# Substitutions in an antibody Fv directed at phosphoglycolate phosphatase

The target, phosphoglycolate phosphatase from the Bacillus cereus group: MPQTKYRYAATSSRKTWLDLTKCAVIGDRWTDIVAGATVHATTILVRTGAGYDALHTYRDKWAHIEPNYIAENFEDATNWVLNQL

The starting Fv: VH: DVQLQESGPSLVKPSQTLSLTCSVTGDSVSSDIWSWIRKFPGNRLEYMGYVNSDGIIYYNPSLKSRISITRDTSKNQYYLDLNSVTTEDTATYYCANLESGYWGQGTLVTVSA VL: DIVLTQSPATLSVTPGNSVSLSCRASQSVQHLLHWYQQKSHESPRLLIKYASTLDSGIPSRFRGRGRGTRFRLSINSVETEDFGMYFCQQDLRTPITFGGGTKLEIK

The two are predicted to dock like this:
Amino acid sequence: MPQTKYRYAATSSRKTWLDLTKCAVIGDRWTDIVAGATVHATTILVRTGAGYDALHTYRDKWAHIEPNYIAENFEDATNWVLNQL
Amino acid sequence: DVQLQESGPSLVKPSQTLSLTCSVTGDSVSSDIWSWIRKFPGNRLEYMGYVNSDGIIYYNPSLKSRISITRDTSKNQYYLDLNSVTTEDTATYYCANLESGYWGQGTLVTVSA
Amino acid sequence: DIVLTQSPATLSVTPGNSVSLSCRASQSVQHLLHWYQQKSHESPRLLIKYASTLDSGIPSRFRGRGRGTRFRLSINSVETEDFGMYFCQQDLRTPITFGGGTKLEIK
């Protein structure tokens, strides 16, 4: 099911009535970050997997979007999110 | 432990292509990100580019017209080609996995007529 | 390109004393700032990743701090094996860039 660790972190939010501005999107693909930014969610790019490419090879594809945090890995991303609560 | 080893000629003439090989042991070149970095006389480091696990390539824009990075997963090697070299390309060339912090020992390539 | 300016260019220290090295970025690199050591005739060695996280096997006398545009590497009680070059590196923005280095040498 998940393309990235973002899908793991956000899976439970898909079954409830949620205010997406209070949700976090954690992903390793630039398309995940754009999707989250479009709905005004908090966005975290993880550097594992495709994240390095998102920041370097593909940066031009999403140059107008800045993620809220850039995490070393999924653990760093989840720790950061928890510290924002 | 991951080990990287650069190999190739130590002397290249101007206008030729500089070609280097990085041999990787202890990890697969088909996983993670594998970089080329060079260090000029005077200790200035320049990031050249990478190849990732899916074969996706990044080149430093300053080199984009001249650089090629490729890999051979069956030999567990990745390669640097730098076309149309000048004396300004004289440097110690490193292959590296920057995320894990493993670097090769470096190979000095001198560009001289 | 993000320019990383390291200071001082050379730092002379007597073993046992403590030092602090500076890296300043021309624009914010958030916490995506890494530190390397390179001794004479050796390859660079990763010391600190993401501004403050020691890499595996790095002695605790090394400490990194900072965020945004200002970063420091501290070495408490410098040992003889610590002499060499120190580089900062950012990988938030393309292209990935390195600082010009600080040479740590015996006083």

The site combines a helical stretch from Tyr52 to Asp60, loop residues including Arg47 and Glu66, and a strand carrying Tyr69 and Ile70. Initially, CDR-H2 lies against the helix, CDR-L1 meets the strand, and VH Glu99 and VL Asp91 both form salt bridges with Arg47.

Antibody residues are marked VH or VL and numbered sequentially along each chain; unmarked residues belong to the target. Every structure and binding effect here comes from computation, not measurement. Each candidate is built on, and compared with, the best so far, called the working design.

## VH Asn52Asp and VL Leu32Trp/Arg93Lys

VH Asn52Asp with VL Leu32Trp/Arg93Lys is predicted to be neutral and is not kept. The tryptophan extends CDR-L1 packing to Ala71 and Glu72. However, the aspartate trades a hydrogen bond to Asp53 for a like-charge encounter, and the lysine loses the Glu66 salt bridge. Gains and losses may cancel.

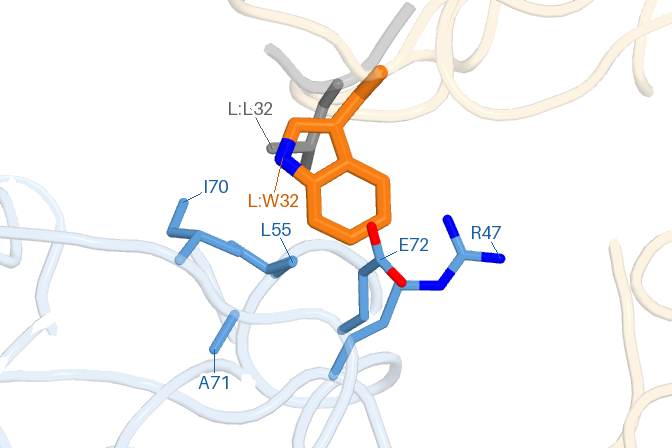
VL Leu32Trp beside Arg47, Ile70 and Glu72, with the old side chain gray, the new one orange and target residues blue. Dashes in these pictures mark polar contacts in a single prediction; only those that persist from model to model count as bonds in the text.

## VL Arg93Gly/Ile96Arg

VL Arg93Gly/Ile96Arg ranks lower. Glycine gives up the Glu66 salt bridge. The new arginine still packs against Tyr52 and His56 and hydrogen-bonds to Tyr52, but brings positive charge close to Arg47. Either CDR-L3 change could be costly.

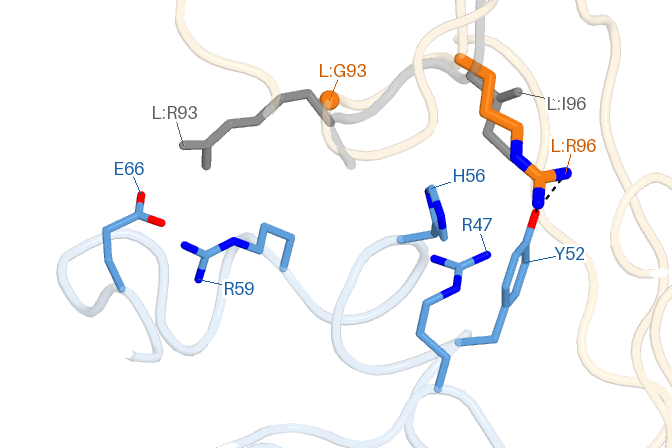
VL Arg93Gly/Ile96Arg with Arg47, Tyr52, His56 and Glu66.

## VH Tyr50Phe/Ile57Thr

VH Tyr50Phe/Ile57Thr ranks higher and becomes the working design. Without the hydroxyl, VH position 50 loses its hydrogen bonds to Asp53 and Thr57, and its packing shifts to His56 and Thr57. VH position 57 loses its backbone hydrogen bond to the target. The contacts alone do not explain the gain, though a partly buried hydroxyl may cost more to desolvate than its bonds repay.

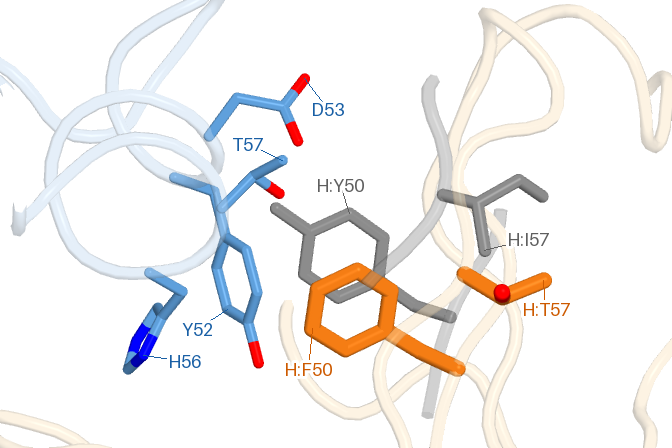
VH Tyr50Phe/Ile57Thr with Tyr52, Asp53, His56 and Thr57.

## VL Leu33Val/Tyr50Asp

VL Leu33Val/Tyr50Asp underperforms in silico. VL position 33 makes no lasting target contact with either residue. In CDR-L2, the aspartate replaces ring packing on Arg47 and Glu72 with a salt bridge to Arg47, but sits near the like-charged Glu72. Meanwhile, VH Glu99 and VL Asp91 both lose their Arg47 bridges, so one ion pair replaces two.

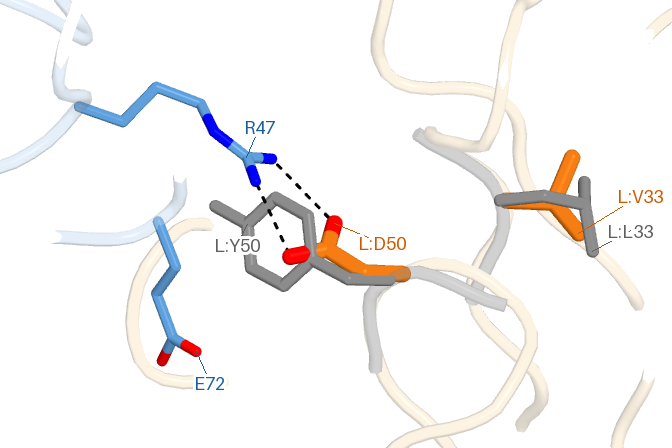
VL Leu33Val/Tyr50Asp with Arg47 and Glu72.

## VH Phe50Met and VL Leu92Tyr

The pairing of VH Phe50Met and VL Leu92Tyr is predicted to be deleterious. Methionine preserves the packing on His56 and Thr57. The CDR-L3 tyrosine hydrogen-bonds to Glu66 and packs on Ile70, where leucine only grazed the surface. The cost may lie elsewhere, as VH Glu99 loses its Arg47 bridge and VL Lys49 its packing on Glu72.

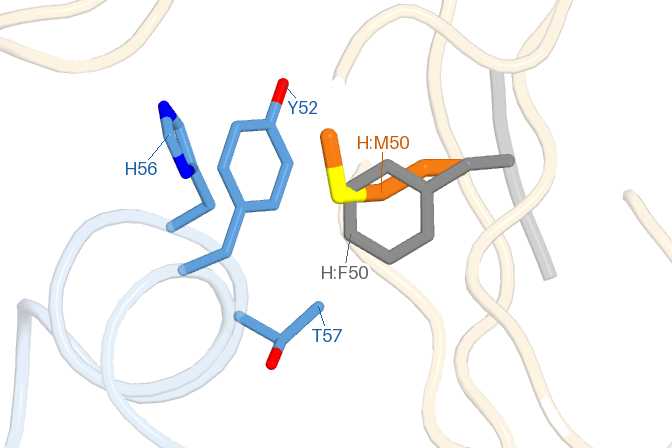
VH Phe50Met beside Tyr52, His56 and Thr57.

## VH Glu99Asp and VL Lys49Tyr/Asp91Lys

With VH Glu99Asp and VL Lys49Tyr/Asp91Lys, the candidate ranks far lower. No reliable complex emerges, so its contacts cannot be read. All three original residues made salt bridges: the substitutions shorten one partner of Arg47, reverse the charge of the other and remove the positive partner of Glu72.

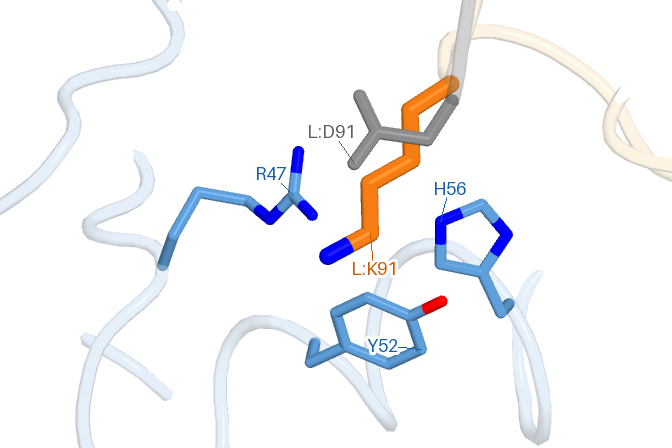
VL Asp91Lys, laid onto the earlier design's pose, with Arg47, Tyr52 and His56.

## VH Phe50Met/Asp54Glu and VL Leu92Tyr

VH Phe50Met/Asp54Glu with VL Leu92Tyr ranks below the working design. The longer acid in CDR-H2 hydrogen-bonds to Tyr58, which the aspartate only brushed. Methionine and tyrosine make the same contacts as in their earlier pairing, and the losses at Arg47 and Glu72 recur. The added glutamate does not rescue that pair.

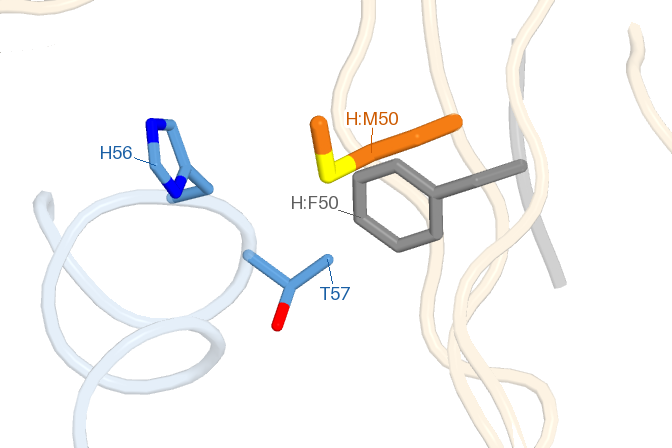
VH Phe50Met against His56 and Thr57.

## VH Ile33Phe and VL Leu92Pro

Combining VH Ile33Phe with VL Leu92Pro is predicted to be strongly deleterious. The CDR-H1 phenylalanine keeps Tyr52 and reaches Asp53, but VH Asn52 and VH Ile56 lose packing on the helix, suggesting crowding. Proline, like leucine, makes only glancing contact and may distort CDR-L3. VL His31 also loses its hydrogen bond to the Ile70 backbone.

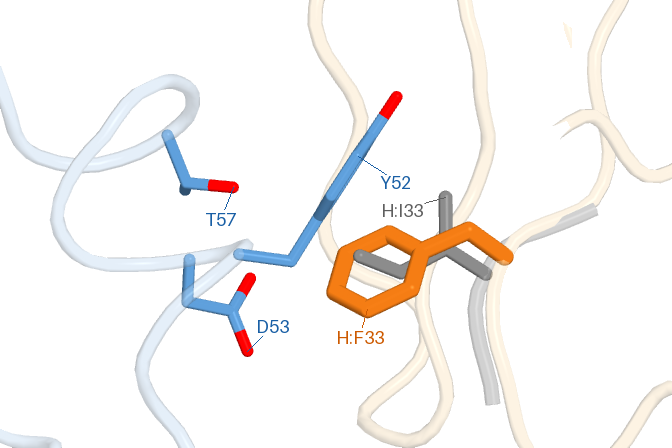
VH Ile33Phe with Tyr52, Asp53 and Thr57.

## VH Phe50Met and VL Tyr50Asp

VH Phe50Met with VL Tyr50Asp outperforms the working design in silico and replaces it. Methionine again covers His56 and Thr57, while VH Asn52 gains packing on Thr57 and a hydrogen bond to Tyr58. The aspartate bridges to Arg47, this time without a close approach to Glu72, although the VH Glu99 and VL Lys49 salt bridges go.

Both substitutions appeared earlier in lower-ranking candidates. Their value seems to depend on context, with VL Asp50 perhaps making up for the Arg47 bridge that VH Glu99 loses.

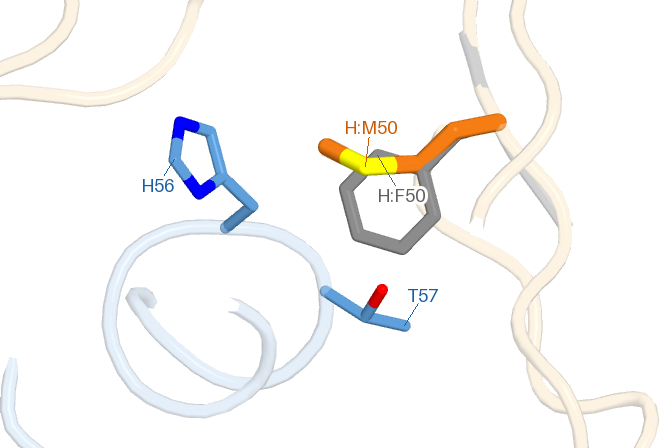
VH Phe50Met with His56 and Thr57, the old binder laid onto the new pose.

## VL Gln30Arg/Asp50Ser

VL Gln30Arg/Asp50Ser ranks lower. The CDR-L1 arginine turns a hydrogen bond with Glu66 into a salt bridge, keeps the bond to the Pro67 backbone and packs on Ile70. Serine hydrogen-bonds to Glu72 but abandons the Arg47 bridge, which may matter more than the one gained.

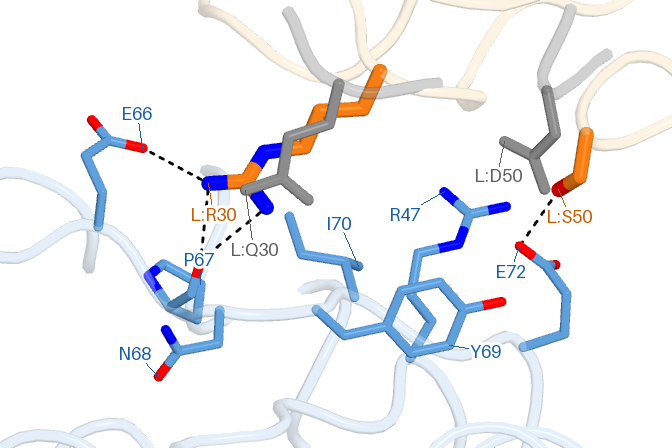
VL Gln30Arg/Asp50Ser with Arg47, Glu66, Pro67, Ile70 and Glu72.

## VH Asp32Gly/Asp54Glu and VL Leu92Tyr

VH Asp32Gly/Asp54Glu with VL Leu92Tyr is predicted to be beneficial, and all three are carried forward. The tyrosine retains leucine's backbone hydrogen bond to Arg59, adds a bond to Glu66 and packs on Glu66 and Ile70. The glutamate only skims Tyr58, but the like-charge encounter between VH Asp54 and Asp53 disappears. VH position 32 stays off the target.

The same glutamate and tyrosine underperformed without VL Asp50 and VH Gly32, so one or both of those residues probably shape their effect.

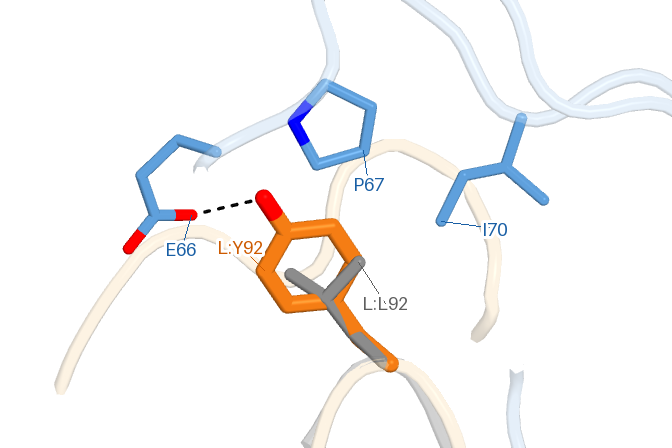
VL Leu92Tyr with Glu66, Pro67 and Ile70.

## VL Gln30Trp/His31Leu

The VL Gln30Trp/His31Leu candidate ranks much lower. Glutamine hydrogen-bonded to the backbone of Pro67 and Ile70, and histidine to that of Ile70 while packing on Tyr69. Tryptophan lies across Asn68, Tyr69 and Ile70 without those bonds, and leucine loses steady contact. Exposed backbone seems to need polar partners more than added bulk.

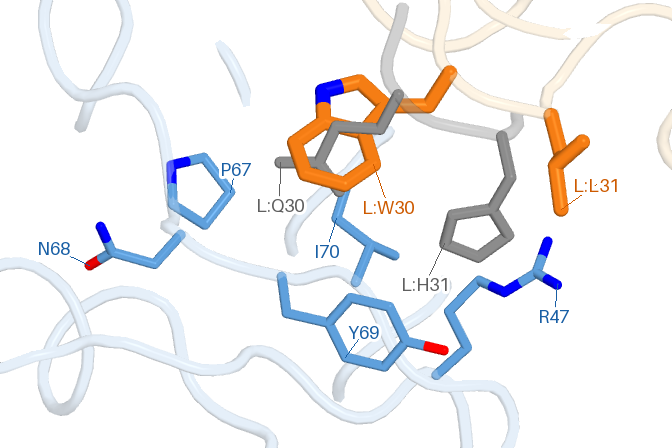
VL Gln30Trp/His31Leu with Pro67, Asn68, Tyr69 and Ile70.

## VH Met50Tyr and VL Lys49Gln

In silico, VH Met50Tyr with VL Lys49Gln underperforms by a wide margin. Tyrosine restores the original hydrogen bonds to Asp53 and Thr57, but VH Ile33 and VH Asn52 lose packing on the helix. The framework glutamine only grazes Glu72, where lysine had no stable contact. This fits a preference for a nonpolar VH position 50, without isolating it.

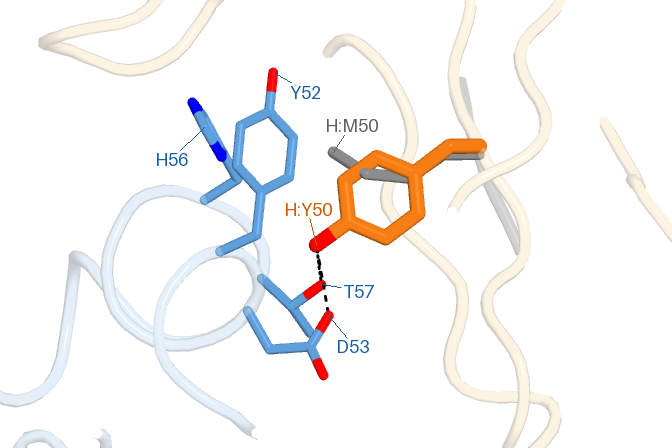
VH Met50Tyr with Tyr52, Asp53, His56 and Thr57, the old binder laid onto the new pose.

## VH Ile56Ala/Tyr58Arg and VL His31Arg

For VH Ile56Ala/Tyr58Arg with VL His31Arg, the prediction is strongly deleterious. VH Arg58 gains a salt bridge to Asp60, which the tyrosine hardly reached. Alanine keeps Tyr58 but loses Thr57, and VL Arg31 gives up histidine's contacts with Tyr69 and Ile70. The new ion pair apparently cannot offset thinner contact on both helix and strand.

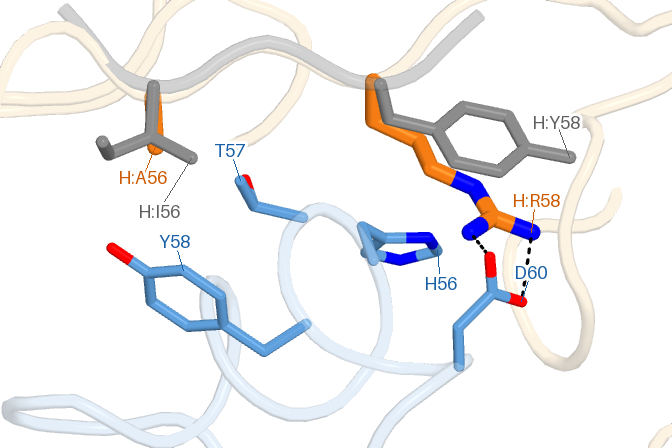
VH Ile56Ala/Tyr58Arg with His56, Thr57, Tyr58 and Asp60.

## VH Met50Gln and VL Leu32Met/Thr94Asn

VH Met50Gln with VL Leu32Met/Thr94Asn ranks far below the working design. Polar glutamine scarcely meets His56 and Thr57. VL Met32 keeps Ile70 but exchanges Leu55 for Arg47. Asparagine bonds to the His56 backbone, losing threonine's packing on His56 and Arg59 and its hydrogen bond to Asp60. All three loosen contact with the helix, a plausible cause.

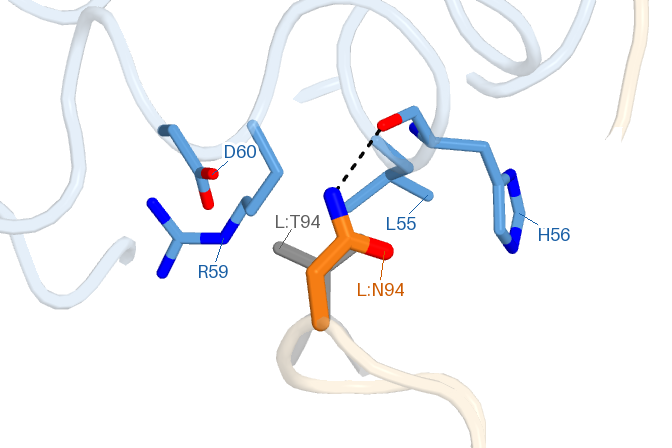
VL Thr94Asn with Leu55, His56, Arg59 and Asp60.

## VH Glu54Trp and VL Asp50Glu/Asp91Ser

VH Glu54Trp with VL Asp50Glu/Asp91Ser is predicted to be highly deleterious. The complex is too uncertain to assign contacts. The substitutions add bulk near Tyr58, lengthen the acid paired with Arg47 and remove the carboxylate of the residue bonded to His56. Their effects cannot be separated.

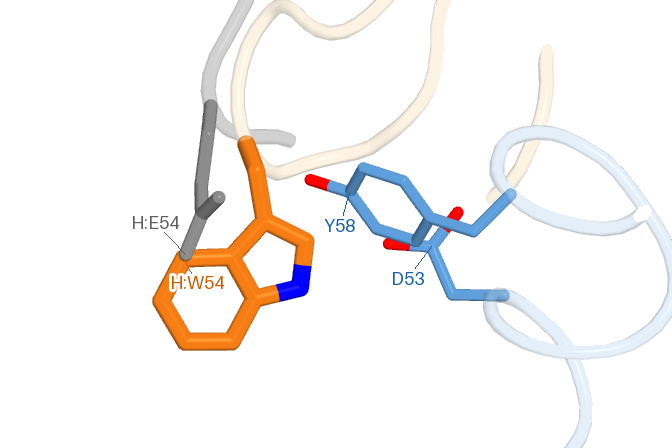
VH Glu54Trp, laid onto the earlier design's pose, with Asp53 and Tyr58.

## The resulting design and the target's preferences

The best design overall carries VH Asp32Gly/Tyr50Met/Asp54Glu/Ile57Thr and VL Tyr50Asp/Leu92Tyr. It ranks far higher than the start, with a confidently predicted interface.

Its sequence: VH: DVQLQESGPSLVKPSQTLSLTCSVTGDSVSSGIWSWIRKFPGNRLEYMGMVNSEGITYYNPSLKSRISITRDTSKNQYYLDLNSVTTEDTATYYCANLESGYWGQGTLVTVSA VL: DIVLTQSPATLSVTPGNSVSLSCRASQSVQHLLHWYQQKSHESPRLLIKDASTLDSGIPSRFRGRGRGTRFRLSINSVETEDFGMYFCQQDYRTPITFGGGTKLEIK

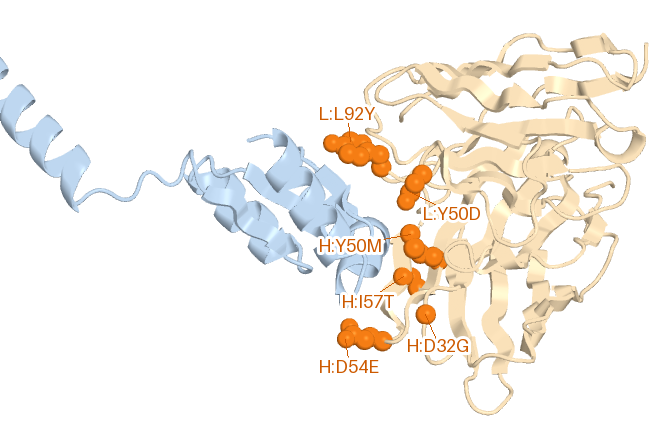
The whole final complex, with the target pale blue, the binder pale orange and side chains that differ from the start as orange spheres.

Because substitutions were always made in groups, the preferences at individual positions are inferences. Along the helix, the predictions favor a nonpolar VH position 50 against His56 and Thr57, flanked by VH Ile33 and VH Ile56, with neutral VH Asn52 bonding to Asp53 and Tyr58. VL Asp91, VL Thr94 and VL Ile96 complete the contact around His56.

Beyond the helix, they favor an acidic partner for Arg47, here VL Asp50, and in that setting VL Tyr92 across Glu66 and Ile70, with VL Arg93 bridging to Glu66. The backbone at Pro67 and Ile70 suits the polar side chains of VL Gln30 and VL His31.

They argue against positive charge near Arg47, an acid pressed against Asp53, polar groups at VH position 50, and trading CDR-L1's hydrogen bonds for hydrophobic bulk. A new hydrogen bond or salt bridge is a poor guide on its own, since several lower-ranking candidates gain one while losing contacts elsewhere.